The target is dihydrofolate reductase from an uncultured bacterium, an enzyme that reduces dihydrofolate to tetrahydrofolate. The binder is a nanobody, whose variable loops (CDR1, CDR2 and CDR3) extend from a conserved framework.

Target sequence: MIAIVVAMDKNRAIGAENKIPWRIKSDLIRLSRLTRGNVVILGRKSFDSMVWYYDKSGKRMPGAQYIVVTRNSAYKPARDNAQVAHSVQGAIALAQSLGSTICVIGGGSIFDATLPYADVIYLTEVQTSIKDEVDAYFPELDPTEWREVSREHHRKNEQDQYDTEEIVLERV

Starting nanobody: EVQLVESGGGLVQAGESLRLSCAASGSLSGLLAMGWYRQPPGKQREGVAAIRNNGSIVYAESVKGRFAISKANAKNTVYLQMNSLRPEDTAVYYCKVRKIPGDYWGQGTQVTVSS

In silico complex, binder last:
């Protein structure tokens, strides 16, 4: 099973000024829960950011195995449980050999390339509309292919900038 | 190349059952899912049921509790048991294999449910 895990605003914005344009601790906890024990596919920038975050906190990264997608043949991921793939199709093939549940956690080009193969989307809709310098969007979904299975409103707490809608979509 | 051979369609009365089968031949390396789609008269093709490579199953809401998908791995064959059939289930039913790098479709089998 291939699952995409993504947070986006009301207009499908996922990035601005080369970074995530919000701070929502509750979504990071959800991301950790959804990826725990699974094979994780992501781009190099996203992987390097996760390494930085977890090195700073001292916590273990939740995925069992990471597959970092990059064209750079000299790249060496800073984790023993991480491997490099040079295409999304190669990354999926390698991930399928390692585990039955595969999580795709971005960035934008990885989402675009993996969407045709995804079975499930764990979507966080952040209750805002970013106006400034959006540099990445999640692709529009075909409503004839994707069915909303659940939706749950999450009120922001002290560590969240915005309310969120937690949505599960399934390909049928 | 993957080839899909469907069977089991036909004309039935409302409330009756049919079982569709789809035998897949060829390379299934990179398999993502096997399943069934349908195209009702004058409407767009829609998903009915699928078995993912990890064994999990998904159903369209309109068929939940009435249809059952299963797979015989040794035969590379997927089945759709259709119970309590209704006139709105009338469609051409297509077997589909989702795999890397692309998808494969059967030629379709007609299911007609008369009232």
């Amino acid at each position: 099973m291939i699952a995409i895990v993504v947070a986006m605003d009301k207009n499908r914005a996922i990035g601005a000024e080369n970074k995530i344009p919000w701070r929502i601790k509750s979504d990071l906890i959800r991301l950790s829960r959804l990826t725990r024990g699974n094979v994780v596919i992501l781009g190099r920038k996203s992987f390097d950011s996760m390494v930085w975050y977890y090195d700073k906190s001292g916590k273990r990264m939740p995925g069992a195995q990471y597959i970092v997608v990059t064209r750079n043949s000299a790249y060496k991921p800073a984790r023993d449980n991480a491997q490099v793939a040079h295409s999304v199709q190669g990354a999926i093939a390698l991930a399928q050999s390692l585990g039955s549940t595969i999580c795709v956690i971005g960035g934008g080009s990885i989402f675009d390339a993996t969407l045709p193969y995804a079975d499930v989307i764990y979507l966080t809709e952040v209750q805002t509309s970013i106006k400034d310098e959006v540099d990445a969007y999640f692709p529009e979904l075909d409503p004839t292919e994707w069915r909303e299975v659940s939706r749950e409103h999450h009120r922001k707490n002290e560590q969240d900038q915005y309310d969120t809608e937690e949505i599960v979509l399934e390909r049928v | 190349e993957v080839q899909l051979v469907e069977s089991g369609g036909g004309l039935v009365q409302a409330g009756e059952s049919l079982r569709l089968s789809c035998a897949a031949s060829g390379s299934l390396s990179g398999l993502l899912a096997m399943g069934w789609y349908r195209q009702p008269p004058g409407k767009q093709r829609e998903g009915v049921a699928a078995i993912r490579n990890n064994g999990s199953i998904v159903y369209a809401e309109s068929v939940k509790g009435r249809f059952a998908i299963s797979k015989a791995n040794a035969k590379n064959t997927v089945y759709l048991q259709m119970n309590s059939l209704r006139p709105e289930d009338t469609a051409v039913y297509y077997c589909k294999v989702r795999k890397i790098p692309g998808d494969y479709w059967g030629q379709g089998t007609q299911v007609t449910v008369s009232s």

The site spans helical residues I92, Q96 and Y117 of the target, D119 in a loop, and strand residues near both ends of its chain, including M1, E170 and R171. Numbering is sequential along each chain, not an antibody scheme.

Every structure and outcome here is computed rather than measured, with effects on binding read from predicted complexes. Each design adds substitutions to the best nanobody so far, the incumbent, and is compared with it.

## Design 1: V58->T

The substitution V58->T, in CDR2, is strongly disfavored by the calculation. In the starting nanobody, V58 rests against the target's E170. Threonine has much the same shape but trades a methyl for a hydroxyl, and the variant has no reliable placement on the target. A preference for nonpolar contact here is one possible reading. The starting nanobody remains the incumbent.

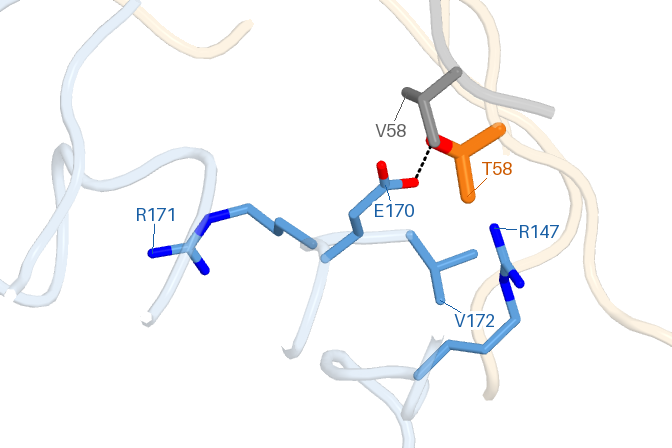
V58->T near target R147, E170, R171 and V172, with the old side chain gray, the new one orange and target residues blue. Throughout, dashed lines are the polar contacts of just the one model drawn; some don't hold up in repeat predictions, and the text doesn't count them.

## Design 2: L31->M and I100->V

Together, L31->M in CDR1 and I100->V in CDR3 bring a large predicted loss. L31 hydrogen-bonds through its backbone to target Q96, while I100 lies against target Q89, I92 and Y117. No dependable complex emerges for the variant. The shorter valine may underfill its patch, or the flexible methionine may unsettle CDR1, but the two effects cannot be separated. Neither substitution is kept.

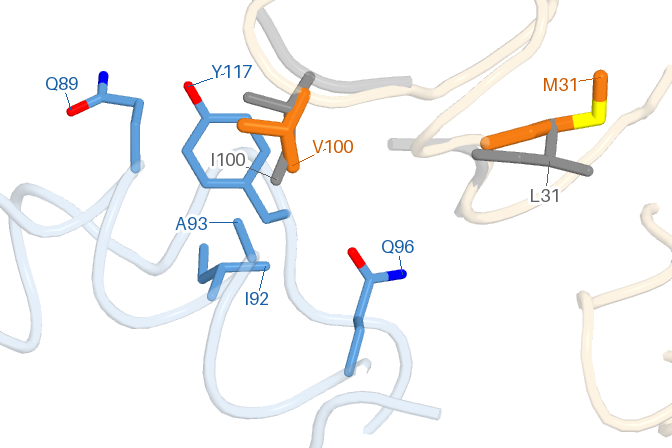
L31->M and I100->V with target Q89, I92, A93, Q96 and Y117.

## Design 3: L32->I

L32->I, in CDR1, is predicted to strengthen binding. Leucine contacts the target's Y117; isoleucine keeps that contact and also reaches target I2. The two side chains are isomers, so the benefit probably comes from shape: branching closer to the backbone seems to suit this hydrophobic surface. This design becomes the incumbent.

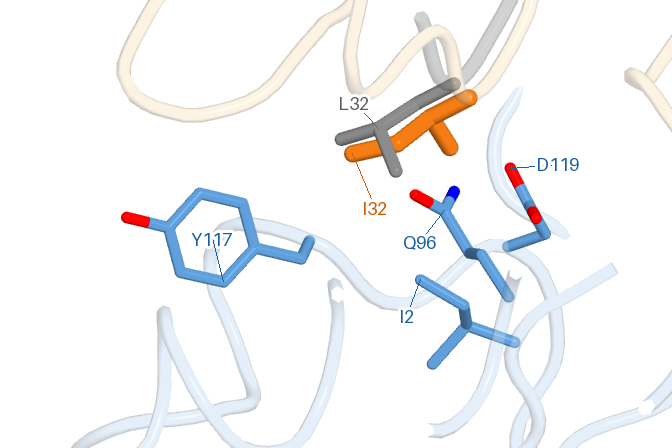
L32->I with target I2, Q96, Y117 and D119.

## Design 4: A33->K and K99->W

The pairing of A33->K in CDR1 with K99->W in CDR3 is predicted to be severely damaging. A33 only grazes target D119, and K99 is just within reach of target Y117. Lysine near an aspartate and tryptophan near a tyrosine both look reasonable on paper, yet the variant cannot be placed with confidence. Either larger side chain may lack room, and both are dropped.

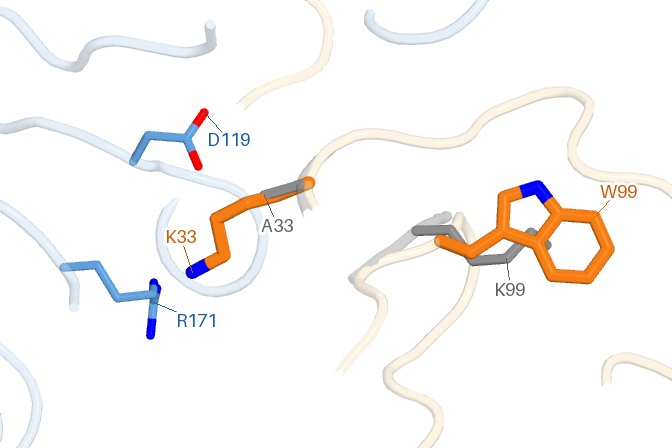
A33->K and K99->W near target D119 and R171, with the variant laid onto the earlier design's pose.

## Design 5: N53->R and I100->L

Combining N53->R in CDR2 with I100->L in CDR3 gives a predicted gain. Asparagine hardly meets target Q96, whereas the longer arginine lies against it. Leucine retains the isoleucine's contacts with target Q89, I92 and Y117 and adds A93. Elsewhere, binder R52 loses contact with target M1, and binder N54 with target S100.

Fuller coverage of the helix bearing target A93 and Q96 plausibly outweighs those losses, although neither substitution can be credited alone. Both enter the incumbent, joining I32.

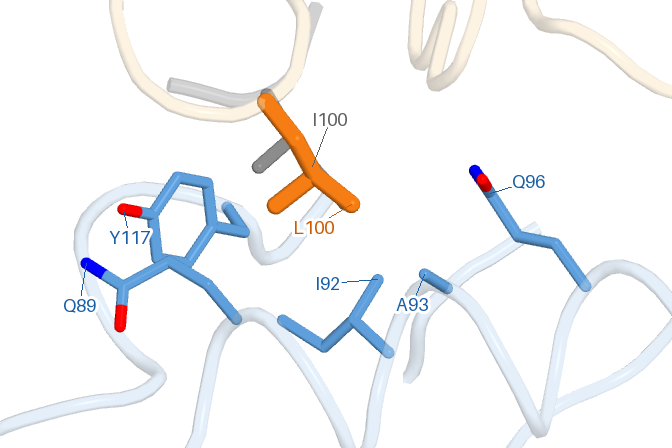
I100->L with target Q89, I92, A93, Q96 and Y117.

## Design 6: V58->T

On this new background, V58->T is predicted to weaken binding. The incumbent's valine touches target E170 and V172. Threonine stays against V172 and forms a hydrogen bond to E170, and binder G47 gains a backbone hydrogen bond with target T144.

New hydrogen bonds need not be a net benefit, since polar groups must shed water to form them. That cost could explain why threonine trails valine here and, more heavily, in design 1. V58 stays.

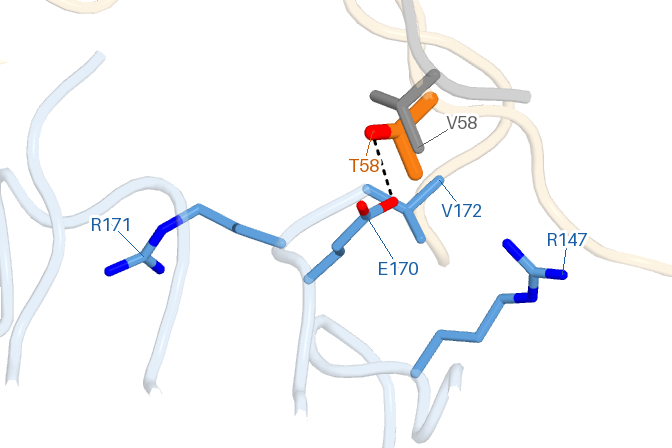
V58->T with target R147, E170, R171 and V172.

## Design 7: L100->F

The calculation strongly disfavors L100->F in CDR3. Leucine nestles among target Q89, I92, A93 and Y117, while the phenylalanine variant finds no trustworthy position. Both side chains are hydrophobic, which suggests that the rigid ring is too large or the wrong shape for this patch. The incumbent keeps L100.

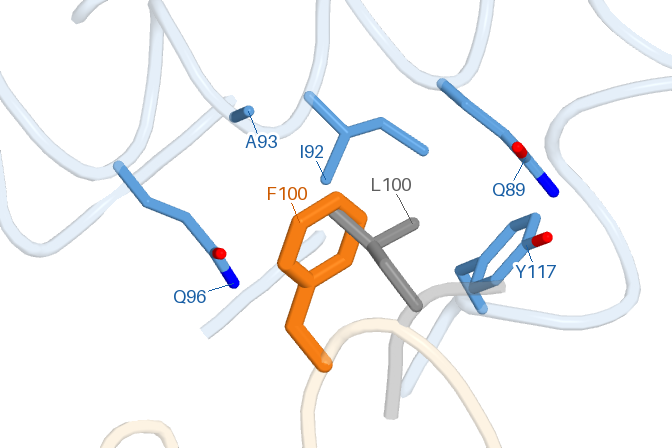
L100->F with target Q89, I92, A93, Q96 and Y117.

## Design 8: V58->G and R98->L

A large predicted loss follows from V58->G in CDR2 together with R98->L in CDR3. R98 hydrogen-bonds to the backbone of target Y117 and A118, forms a salt bridge with D119, and lies against R171 despite their like charges. Leucine's side chain can make none of those polar bonds, and glycine removes the side chain touching target E170 and V172. The resulting complex is uncertain, and either change could be responsible. Neither is carried forward.

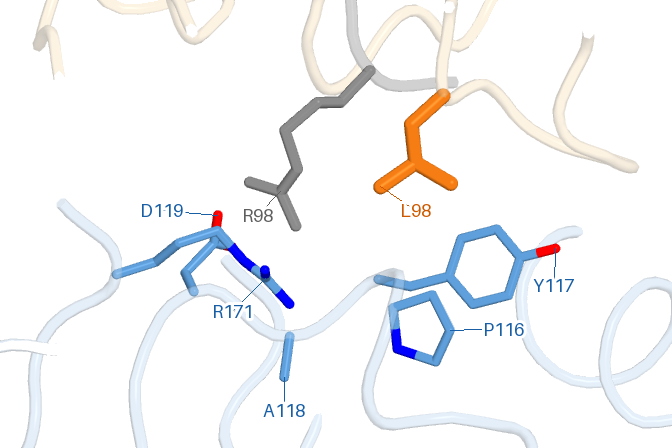
R98->L with target P116, Y117, A118, D119 and R171.

## Design 9: G30->D

G30->D, in CDR1, is predicted to be very harmful. The glycine only brushes target Q96, and with aspartate there is no convincing bound arrangement. So faint a contact does not explain the result. Glycine can adopt backbone angles that are difficult for other residues, and the loop may depend on that freedom. G30 is retained.

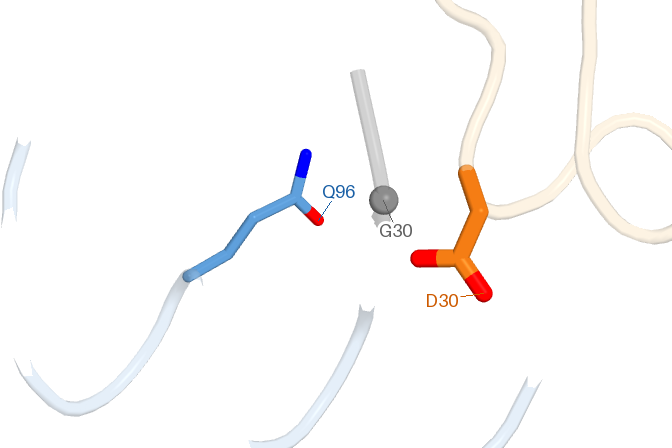
G30->D beside target Q96.

## Design 10: R53->L

Making R53->L in CDR2 is predicted to weaken binding sharply. Arginine lies along target Q96, and the leucine variant is not reliably positioned. Leucine is shorter and wholly nonpolar, perhaps a poor neighbor for a glutamine amide. The earlier asparagine supports a complex while scarcely touching Q96, so polarity may matter as well as reach. R53 stays.

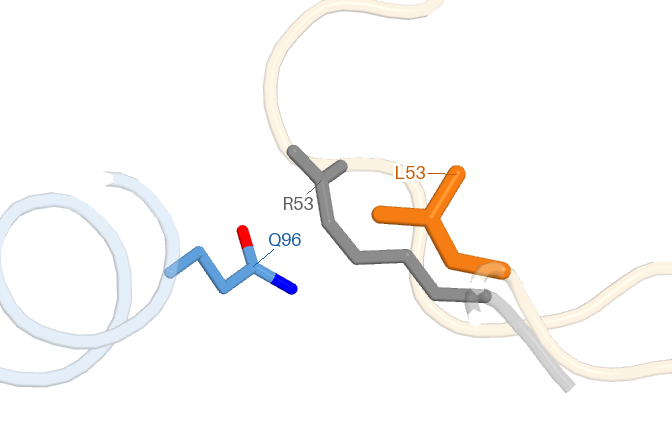
R53->L beside target Q96, with the variant overlaid on the earlier design's pose.

## Design 11: L31->Y and L100->V

L31->Y in CDR1 and L100->V in CDR3 are, as a pair, heavily disfavored by the calculation. The incumbent has a backbone hydrogen bond from L31 to target Q96, and L100 against target Q89, I92, A93 and Y117; the variant yields no credible complex. As in design 2, valine at 100 comes with a change at 31, so an undersized valine and a disturbed CDR1 both remain possible causes. The incumbent is unchanged.

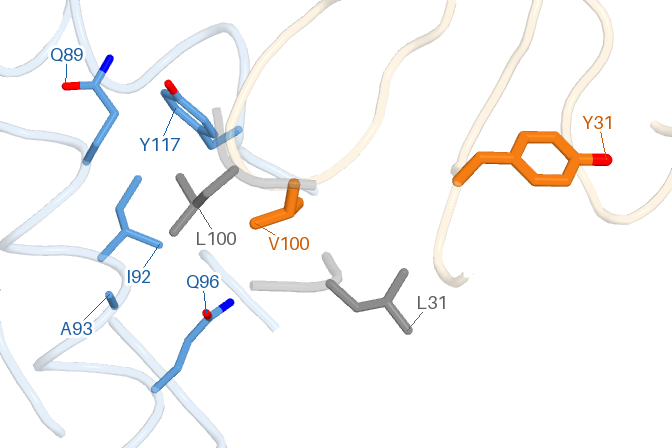
L31->Y and L100->V with target Q89, I92, A93, Q96 and Y117.

## Design 12: I32->G

For I32->G in CDR1, the outcome is a large predicted loss. Isoleucine bridges target I2 and Y117, and without it the model cannot settle on a binding position. Glycine offers no side chain to bury and makes the loop more flexible, so position 32 probably serves as a hydrophobic anchor. I32 is kept.

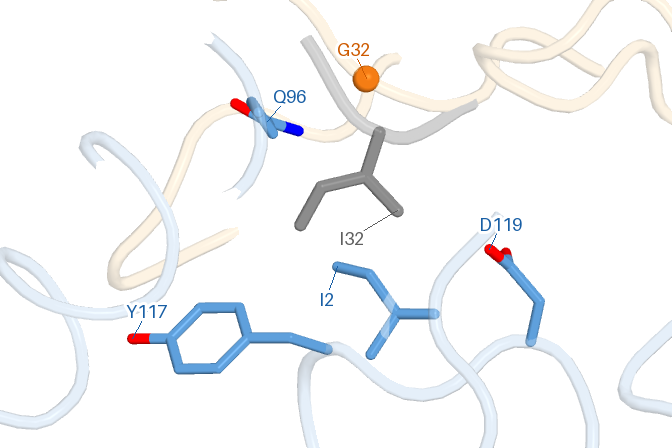
I32->G near target I2, Q96, Y117 and D119, with the variant set onto the earlier design's pose.

## Design 13: R52->L

R52->L, in CDR2, is predicted to be highly damaging. The arginine forms a salt bridge with target E170 and rests against target D119. Leucine would put an uncharged, greasy group beside these carboxylates, and its complex is poorly defined. This acidic part of the site appears to need a positive partner, and R52 remains.

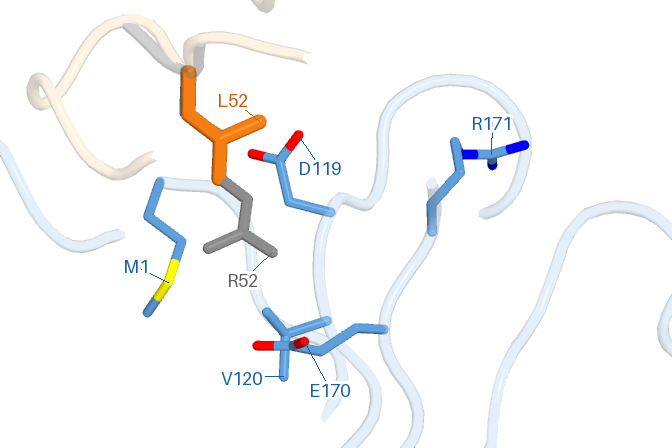
R52->L near target M1, D119, V120, E170 and R171, with the variant laid onto the earlier design's pose.

## Design 14: N54->E

The substitution N54->E, in CDR2, is predicted to be advantageous. Asparagine simply touches target M1. Glutamate preserves that contact and adds a hydrogen bond to the backbone of M1. Its extra length likely brings a good acceptor within reach, and its negative charge may suit the amino end of the target chain. E54 joins I32, R53 and L100 in the new incumbent.

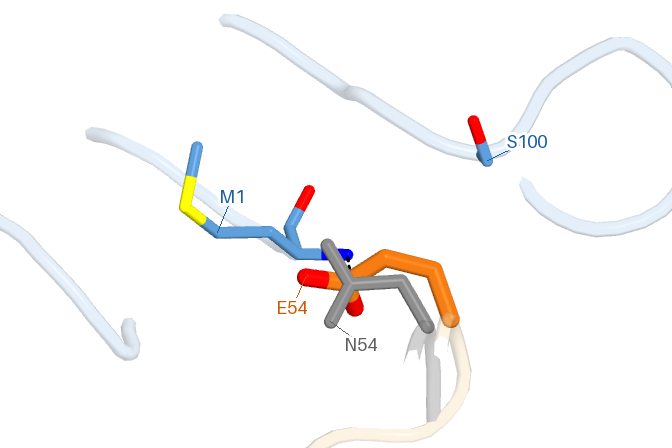
N54->E with target M1 and S100.

## Design 15: K96->M

With K96->M in CDR3, the calculation points to much weaker binding. The binder's lysine makes only glancing contact with target E145, yet the methionine variant has no secure placement. Direct contact accounts for little of this. Methionine is similarly slender but neutral, so the positive charge may matter, through longer-range attraction or by supporting the nanobody's own structure. K96 stays.

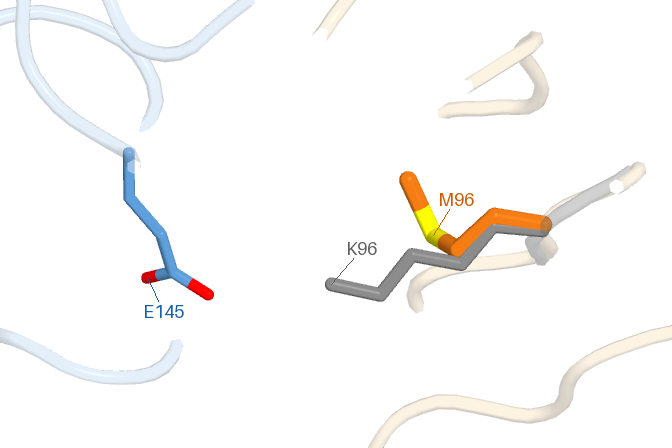
K96->M near target E145, with the variant overlaid on the earlier design's pose.

## Design 16: P101->F

P101->F, in CDR3, is predicted to be harmful. The backbone of P101 hydrogen-bonds to target Y117. Phenylalanine gives up that bond and leans on target Q89 instead, while binder R98 picks up a hydrogen bond to the backbone of target P116. Proline's ring restricts the backbone and may hold the loop in a shape that suits Y117, a role the new contacts apparently cannot replace. The incumbent keeps P101.

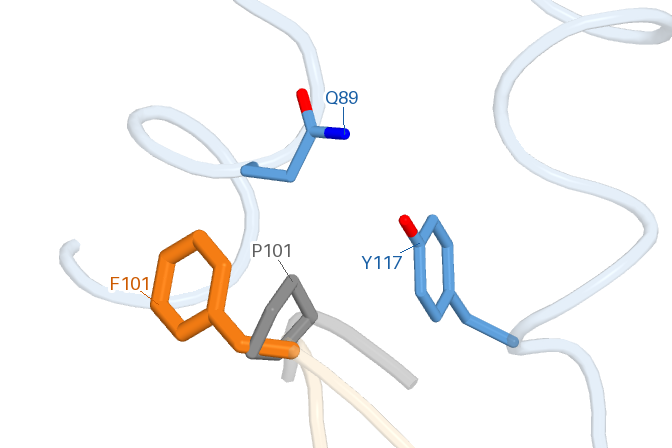
P101->F with target Q89 and Y117.

## Design 17: I32->L

I32->L, which restores the starting residue in CDR1, produces a predicted loss. Leucine still meets target Y117 but no longer reaches I2. CDR3 is affected too: binder R98 exchanges its hydrogen bond to the backbone of target A118 for one to P116, and binder P101 loses its bond to Y117. This agrees with design 3 and suggests that isoleucine also helps seat the neighboring loop. I32 is retained.

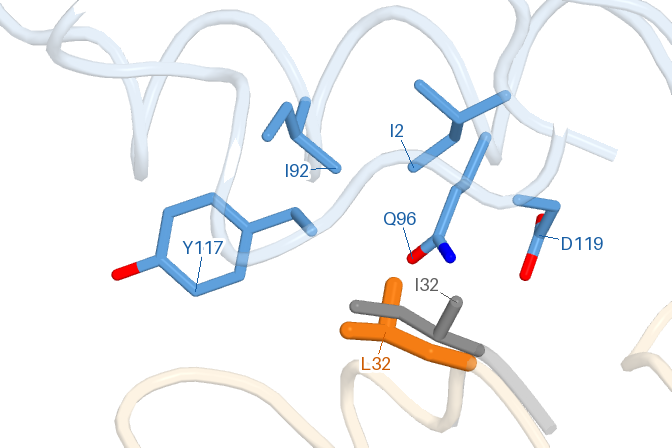
I32->L with target I2, I92, Q96, Y117 and D119.

## Design 18: K96->R and K99->T

K96->R and K99->T, both in CDR3, are predicted to be tolerated together, with essentially no change. Arginine turns a marginal contact with target E145 into a salt bridge, but also approaches the positive target R171. Threonine, like the lysine before it, only skims target Y117. Binder Y37 gains contact with target V172, while binder L100 loses target Q89 and binder P101 loses its hydrogen bond to Y117. Gains and losses seem to cancel, and the incumbent stands.

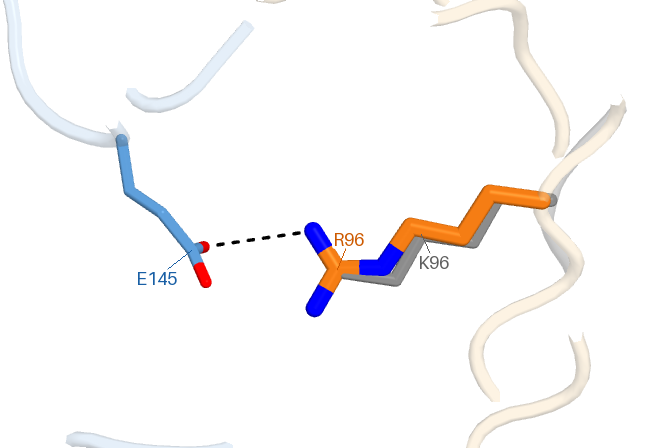
K96->R beside target E145.

## What this target wants from a binder

The best design overall is design 14, carrying L32->I, N53->R, N54->E and I100->L. Its modelled interface is confident, and it is predicted to bind far better than the starting nanobody.

Final nanobody: EVQLVESGGGLVQAGESLRLSCAASGSLSGLIAMGWYRQPPGKQREGVAAIRREGSIVYAESVKGRFAISKANAKNTVYLQMNSLRPEDTAVYYCKVRKLPGDYWGQGTQVTVSS

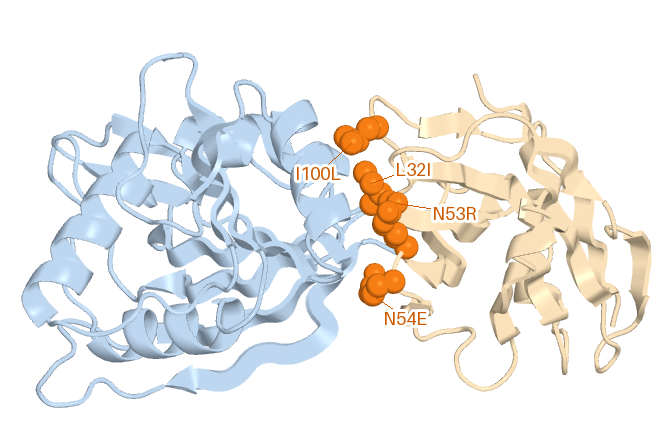
The whole final complex, with the target pale blue, the binder pale orange and side chains that differ from the start as orange spheres.

The predictions favor closely fitted aliphatic side chains around target Y117: isoleucine at binder position 32, reaching target I2, and leucine at 100, reaching target I92 and A93, though leucine's gain is seen only alongside R53. Valine at 58 suits target E170 and V172.

The polar parts of the site favor arginine at binder position 52 for target E170, arginine at 53 along target Q96, and glutamate at 54 for the backbone of target M1. Binder R98 ties into target D119 and the nearby backbone, although it is never varied alone. Position 96 of the binder appears to prefer a positive charge. The predictions also support keeping binder G30 and P101, probably for loop shape, and the best model retains hydrogen bonds from binder L31 to target Q96 and from framework Y37 to target V172.

The calculations argue against nonpolar replacements at binder positions 52, 53 and 96, phenylalanine at 100 or 101, threonine at 58, glycine at 32 and aspartate at 30. Changing L31, shortening position 100 to valine, and enlarging 33 or 99 also warrant caution, though these are disfavored only in combinations.